Mutating a minibinder against a DUF960 family protein

The target is a DUF960 family protein from Turicibacter sanguinis.

Target sequence: MKRYLTSGVNEKVPIQIQLFCWNEYDKCNQNQESDYLHIFRIEAIQEVVGYKLNIIHEQEQPLYSCSHQINWNSLIDVDKIYIIKQDDYEIMLLAEEY

Starting binder sequence: QRFEEIIEAYILYGGPNWNLSFEDLDTGAEYLVKYDKDKKIFIVTDVNDNNKKYIFKSKDEAVDFLEEHIDEDNFELILEVDQ

Modelled complex:
């Protein structure tokens, strides 16, 4: 299975976030039936020093939602990423590219 | 260092069935990188040279190999998942 990303993802989404989301997608697919659309919402949580990212993985059918926090120390200009599942490939894209 | 960031993220977040494909967009050189977490080795496959395999026991060696063979400023990364 090949996994593609758009030029927008390549430009705006740090590789650590990309691979984190792909791994969460894999865990979801192993534990339950997978929807064709997976949504990753990214929220910055301000700390006393720096901040964390809250990443919320969602799908609609079957209903699934799981949140994770990761330490982060740079600006991120993305608040929503999609993974679209097709029969013979999967693609990560920005919500604005959908 | 772009390749170092990618390989570090792969070690940290990667699944057991993953391969990372690095393709030089100028030359067409293509390498598959697999990290075996149990053995803590990197298996690098030269796709264009009859899938010749190189085994590295460290992140730094695998990164150095990629830097020697792929243009860090002009490459395509594809995540391949077995099965």
């Amino acid at each position: 299975m090949k996994r593609y990303l758009t030029s927008g993802v390549n430009e705006k989404v740090p590789i650590q976030i990309q691979l984190f989301c792909w791994n969460e997608y894999d865990k979801c697919n192993q534990n339950q039936e997978s929807d064709y659309l997976h949504i990753f919402r990214i929220e910055a949580i301000q700390e006393v020093v720096g901040y964390k990212l809250n990443i919320i993985h969602e799908q609609e059918q079957p209903l699934y939602s799981c949140s994770h926090q990761i330490n982060w120390n740079s600006l991120i200009d993305v608040d929503k990423i999609y993974i679209i599942k097709q029969d013979d490939y999967e693609i990560m894209l920005l919500a604005e590219e959908y | 260092q772009r390749f170092e960031e990618i390989i570090e993220a792969y070690i940290l977040y990667g699944g057991p069935n993953w391969n990372l494909s690095f393709e030089d967009l100028d030359t067409g050189a293509e390498y598959l990188v697999k990290y075996d977490k149990d053995k803590k080795i990197f298996i690098v496959t030269d796709v264009n040279d009859n899938n010749k395999k190189y085994i590295f026991k460290s992140k730094d060696e695998a990164v150095d190999f990629l830097e020697e063979h792929i243009d860090e400023d002009n490459f395509e990364l594809i995540l391949e998942v077995d099965q």

Every structure here, and every gain, loss or lack of change, is a computed estimate and not a measurement.

Round 1 makes E5K in the binder's first helix, where the glutamate only grazes target I15. The mutation is predicted to be severely damaging, and the starting design remains the parent, the design on which each new mutation is made. The lysine grazes I15 just as lightly, so direct contacts do not explain the loss, though the charge reversal may matter.

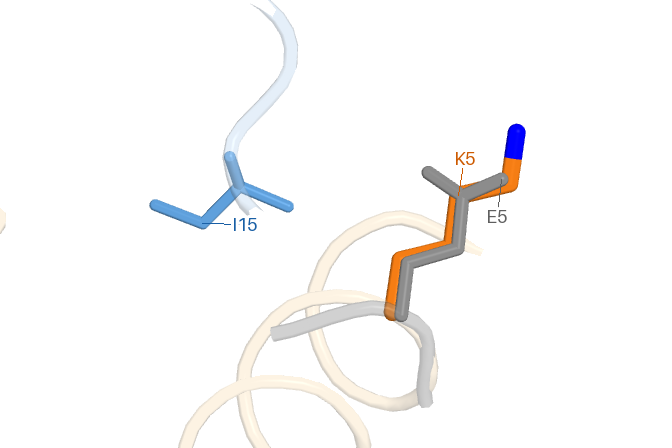
E5K beside target I15, with the old side chain in gray, the new one in orange and target residues in blue. In every panel, a dashed line is a polar contact in that particular model; the text counts only contacts that most of the models share.

Round 2 tries Y10M in the same helix, replacing a tyrosine that brushes target L19. The variant ranks far lower and is dropped. Methionine keeps that faint contact, leaving the cause unclear; the ring may help support the binder's own fold.

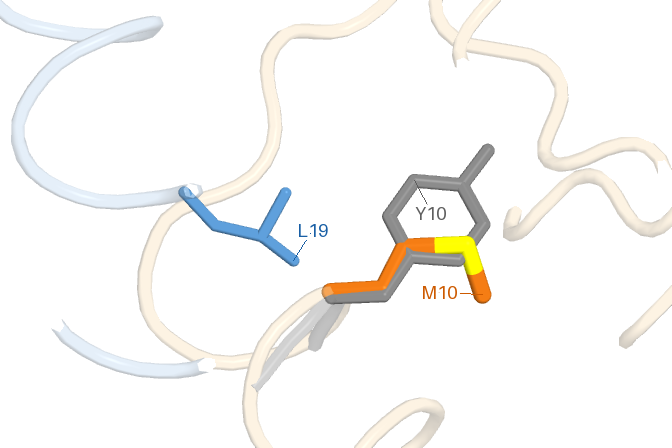
Y10M beside target L19.

Round 3 is L79E, in the binder's fifth strand. The leucine lies against target R3 and W22 and forms a backbone-to-backbone hydrogen bond with R3. The result is computed to be highly unfavorable, and the parent stays. The complex can no longer be placed reliably, probably because burying a charge beside W22 costs more than the nearby arginine can repay.

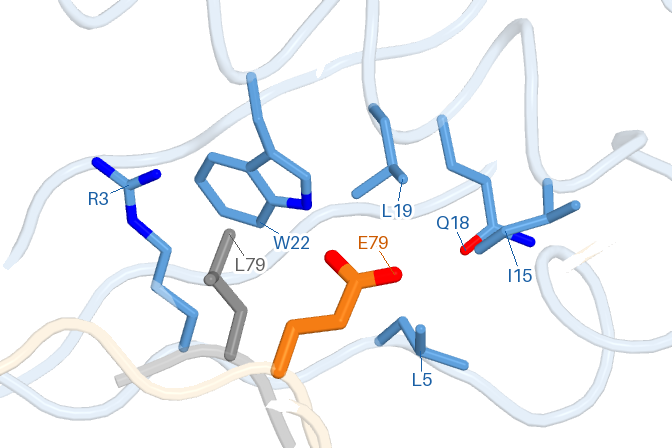
L79E among target R3, L5, I15, Q18, L19 and W22.

In round 4, L77F alters a leucine on that strand that is just within reach of target I15. It ranks much lower and is set aside. No dependable binding mode emerges, perhaps because the rigid ring fits poorly where leucine sits.

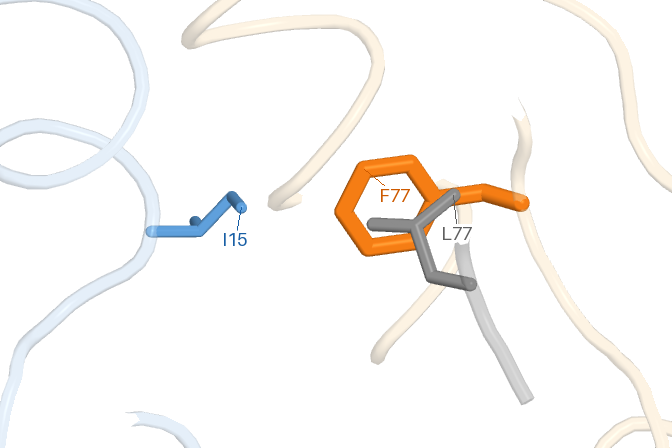
L77F beside target I15.

Round 5 introduces V81M. The valine rests against target R3, while its backbone hydrogen-bonds to that of target M1. Predicted binding is much weaker, so valine stays. With the docking now uncertain, one can only infer that a longer side chain disturbs this end of the strand pairing.

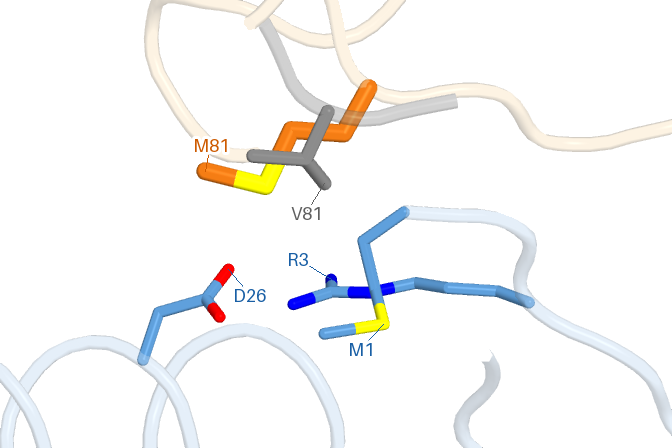
V81M with target M1, R3 and D26.

Round 6 tests L79Q, at the leucine that contacts target R3 and W22. The modelled interface deteriorates sharply, and the mutation is discarded. As with glutamate, the binder finds no well-defined placement. Since glutamine is neutral, the shared problem is likely a polar group in a site suited to hydrocarbon.

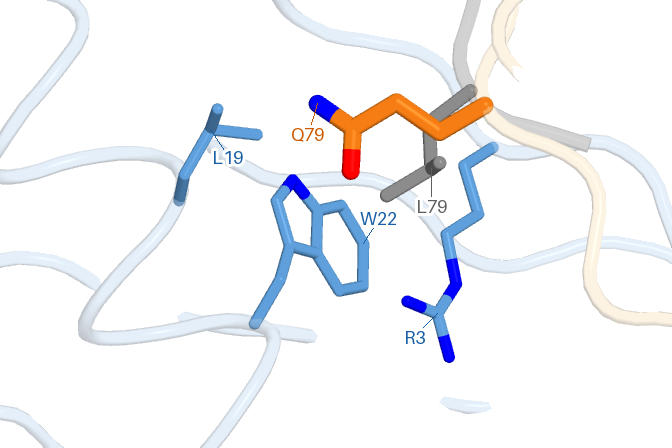
L79Q with target R3, L19 and W22.

Round 7 makes I78A, shortening a strand residue that leans on target K2. The variant ranks lower and is not kept. Alanine makes no consistent target contact. Binder E80 gains a salt bridge to K2, but binder A9 loses target L19 and binder V81 loses its backbone bond to target M1. A lone methyl may be too little to keep the strand seated.

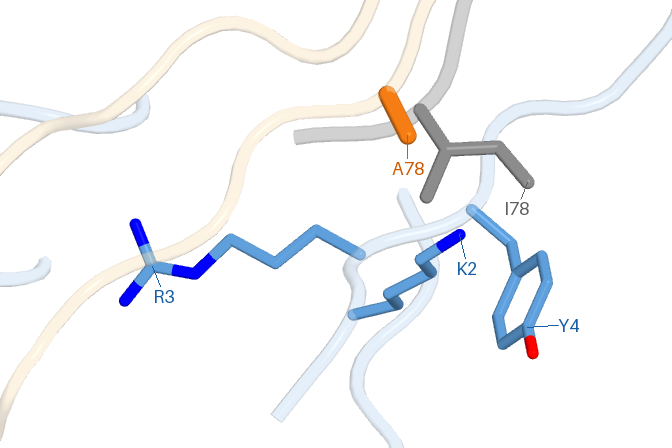
I78A with target K2, R3 and Y4.

Round 8 brings W18F to the binder's first strand. The tryptophan nestles against target L19, W22 and N23 and hydrogen-bonds to target D26. The change is predicted to be very damaging, and the parent is retained. The model cannot settle on an arrangement for the complex. Phenylalanine has a smaller surface and no ring NH to offer D26, and either deficit could be responsible.

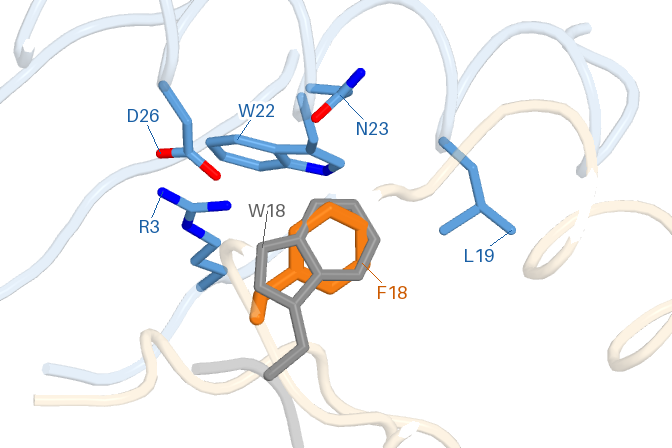
W18F with target R3, L19, W22, N23 and D26.

Round 9 is R2Q, at a binder loop residue that skims target N10 and I15. It is computed to be unfavorable and is left behind. Glutamine has no lasting contact with the target, suggesting that arginine's reach or charge contributes even at the fringe.

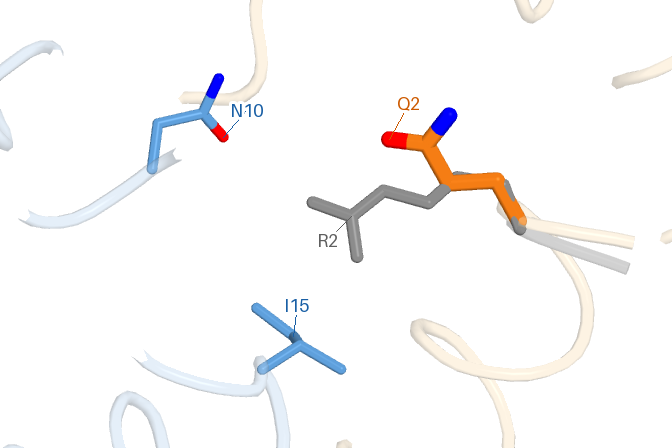
R2Q near target N10 and I15.

Round 10 makes G15Y in a binder loop, where glycine has only marginal contact with target N23. Predicted binding is far weaker, so the parent is unchanged. The variant has no trustworthy docked structure; a broad, stiff ring may be hard to accommodate against this polar stretch of target helix.

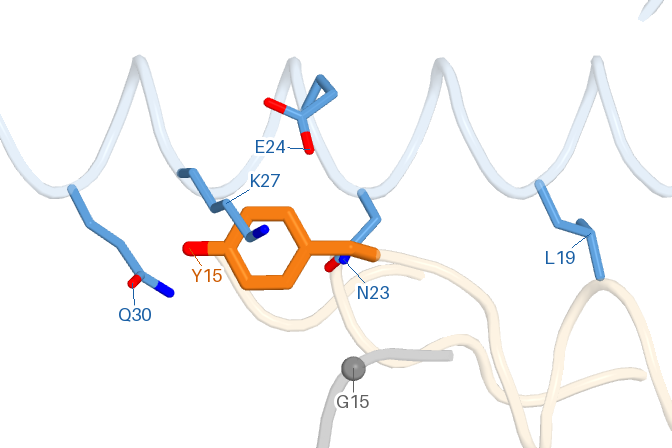
G15Y laid onto the earlier design's pose, near target L19, N23, E24, K27 and Q30.

Round 11 tries I78V, taking one carbon from the isoleucine that rests on target K2. The variant ranks higher and becomes the parent. Valine touches target K2 and R3 only lightly, so added contact does not explain the gain. It may be that valine keeps the strand-favoring beta branch that alanine lacks while fitting more easily than isoleucine.

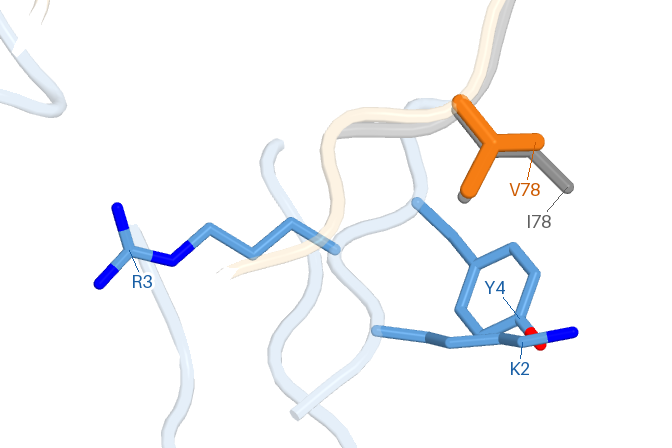
I78V with target K2, R3 and Y4.

Round 12 adds L79I, changing the shape of the side chain set against target R3 and W22. The modelled interface improves, and the mutation is carried forward with I78V. Isoleucine keeps both contacts and the backbone bond to R3, and also reaches target L19. Next door, binder V78 now sits firmly against target K2 and Y4. Unlike glutamate and glutamine, isoleucine is nonpolar and beta-branched, which probably suits both the pocket and the strand.

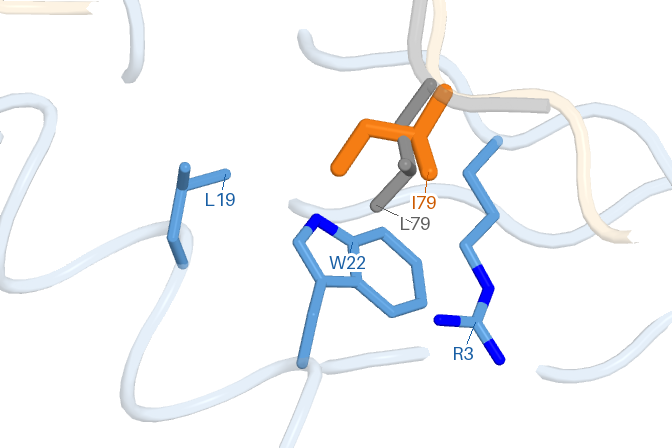
L79I with target R3, L19 and W22.

Round 13 makes A9Q in the first helix, where the alanine is tucked against target I15, Q16 and L19. The outcome is computed to be strongly unfavorable, and alanine stays. Glutamine still meets I15 and Q16 but not L19, and binder Y13 loses target F20. The larger, polar side chain likely props the helices apart.

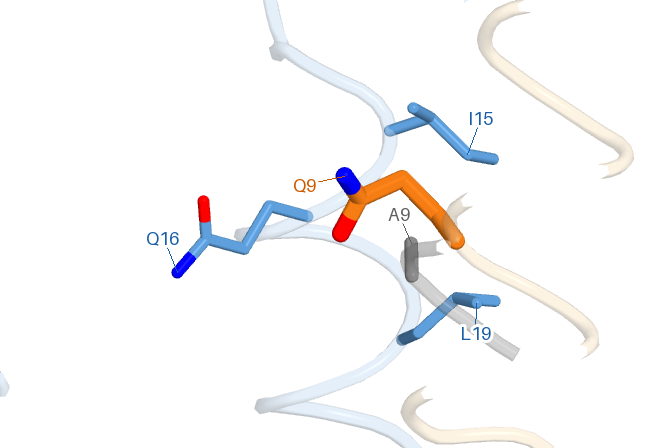
A9Q with target I15, Q16 and L19.

In round 14, V81I adds a carbon to the valine that contacts target R3 and pairs with the backbone of target M1. It ranks far below the parent and is dropped. Isoleucine keeps the R3 contact but loses the backbone bond. Taken with the methionine result, this suggests little room for anything bigger than valine.

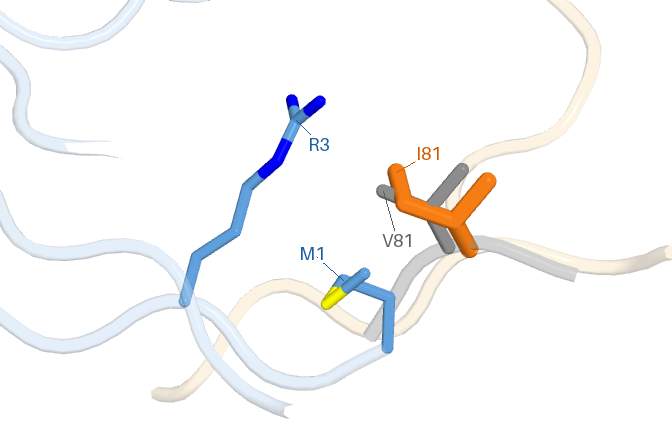
V81I with target M1 and R3.

Round 15 is Y13F. This helix tyrosine lies across target Q16, L19 and F20, and its backbone hydrogen-bonds to target N23. Removing the hydroxyl is predicted to be highly damaging, so the parent stands. Phenylalanine preserves all those interactions, although binder I6 loses its hold on target I15. The helix may shift, but the local contacts do not account for so large a drop.

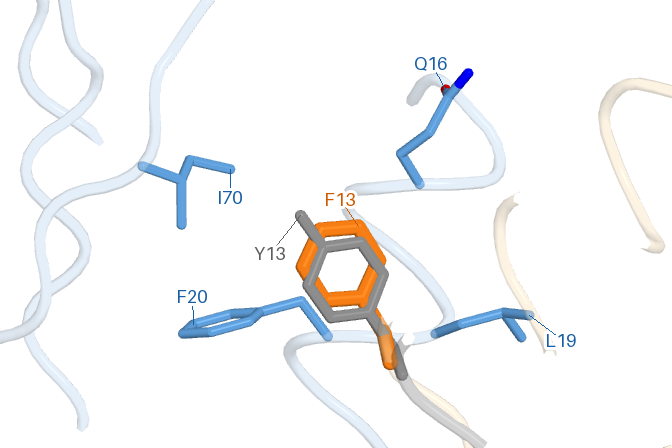
Y13F with target Q16, L19, F20 and I70.

Round 16 tests E80L, at a strand glutamate lying alongside target K2. The mutation is predicted to be tolerated, ranking about level with the parent, and is not adopted. Leucine makes the same contact, which suggests that a negative charge is not essential here.

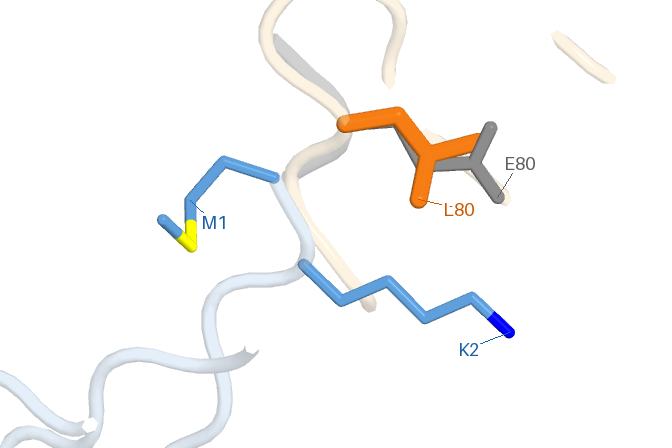
E80L with target M1 and K2.

Round 17 makes L77F on the current parent, where the leucine grazes target L5 and I15. The modelled interface deteriorates badly, and leucine is retained. The ring does press against I15, but binder I6 loses that residue, binder V78 loses target Y4, and binder I79 loses its backbone bond to target R3. The extra bulk seems to displace its neighbors, consistent with round 4.

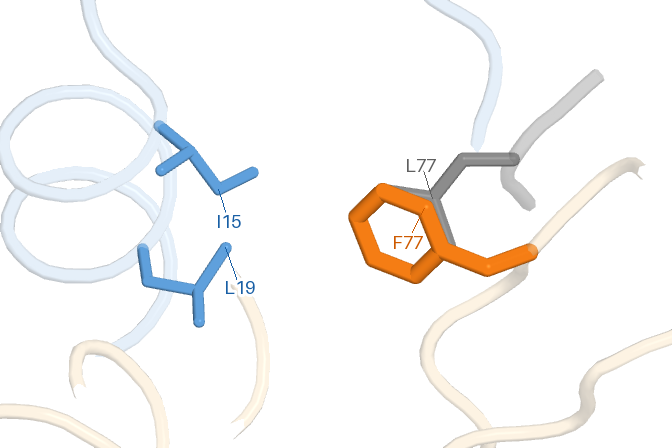
L77F with target I15 and L19.

Round 18 introduces G15R at the loop glycine that just meets target N23. Predicted binding is stronger, and this variant is the new parent. Arginine hydrogen-bonds to target N23 and Q30 and lies along N23 and D26. Its flexible chain and hydrogen-bond donors probably match this polar patch in a way that tyrosine's ring cannot.

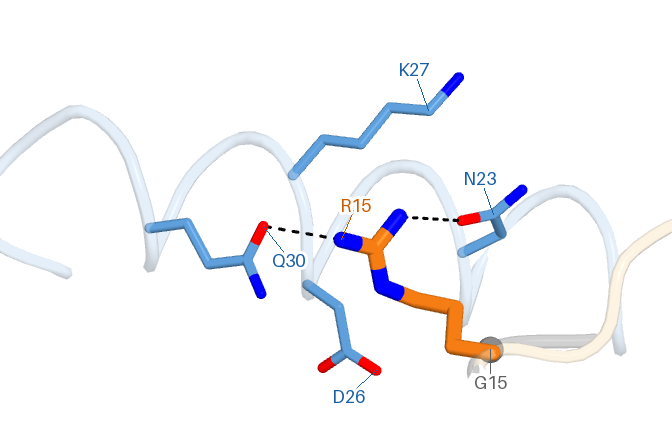
G15R with target N23, D26, K27 and Q30.

Round 19 makes W18R, replacing the tryptophan that contacts target L19, W22 and N23 and bonds to D26. The variant ranks far lower and is discarded. Its position on the target is unresolved. Arginine could in principle pair with D26, and phenylalanine offered a ring, so the site appears to need tryptophan's combination of broad aromatic surface and donor.

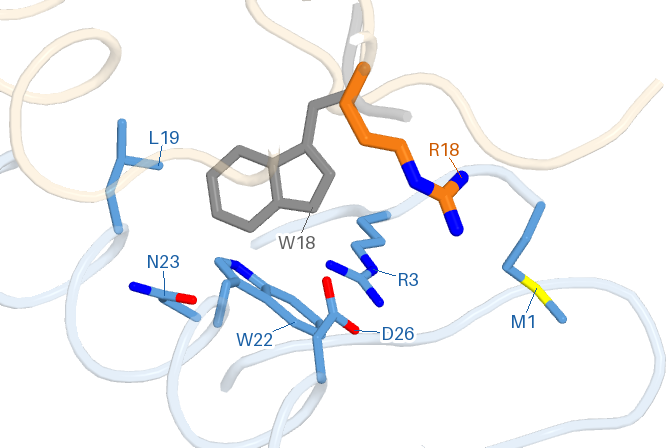
W18R laid onto the earlier design's pose, with target M1, R3, L19, W22, N23 and D26.

The best design overall carries G15R, I78V and L79I. It ranks far higher than the start, and its interface is predicted with confidence.

Final binder sequence: QRFEEIIEAYILYGRPNWNLSFEDLDTGAEYLVKYDKDKKIFIVTDVNDNNKKYIFKSKDEAVDFLEEHIDEDNFELVIEVDQ

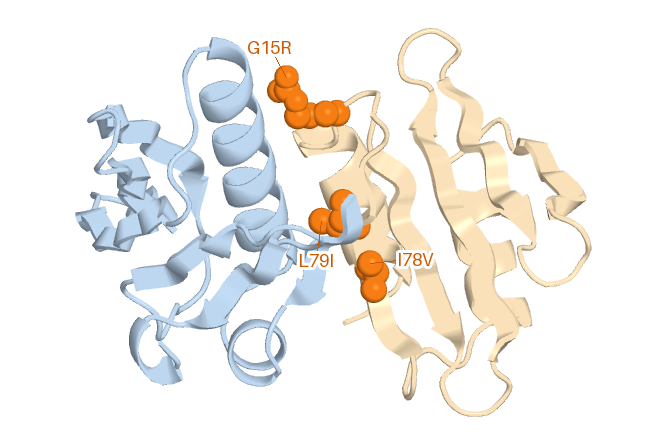
The final complex, with the target in pale blue, the binder in pale orange and side chains that differ from the start as orange spheres.

The predictions favor a binder that grips both the target's N-terminal strand and its helix from I15 to Q30. Along the strand, binder positions 79 and 81 pair with the backbones of target R3 and M1, and beta-branched side chains of closely matched size do best: valine at 78 against target K2 and Y4, isoleucine at 79 against target R3, L19 and W22, and valine at 81. Position 80 accepts glutamate or leucine. Along the helix, the models favor a small alanine at binder position 9, tyrosine at 13, arginine at 15 reaching target N23 and Q30, and tryptophan at 18 bonding to target D26, with binder I6 covering target I15.

The predictions disfavor polar groups at binder position 79, added bulk at 9, 77 or 81, alanine at 78, tyrosine at 15, and either phenylalanine or arginine at 18. They also favor leaving binder R2, E5, Y10 and the hydroxyl of Y13 in place, although these make little evident contact with the target.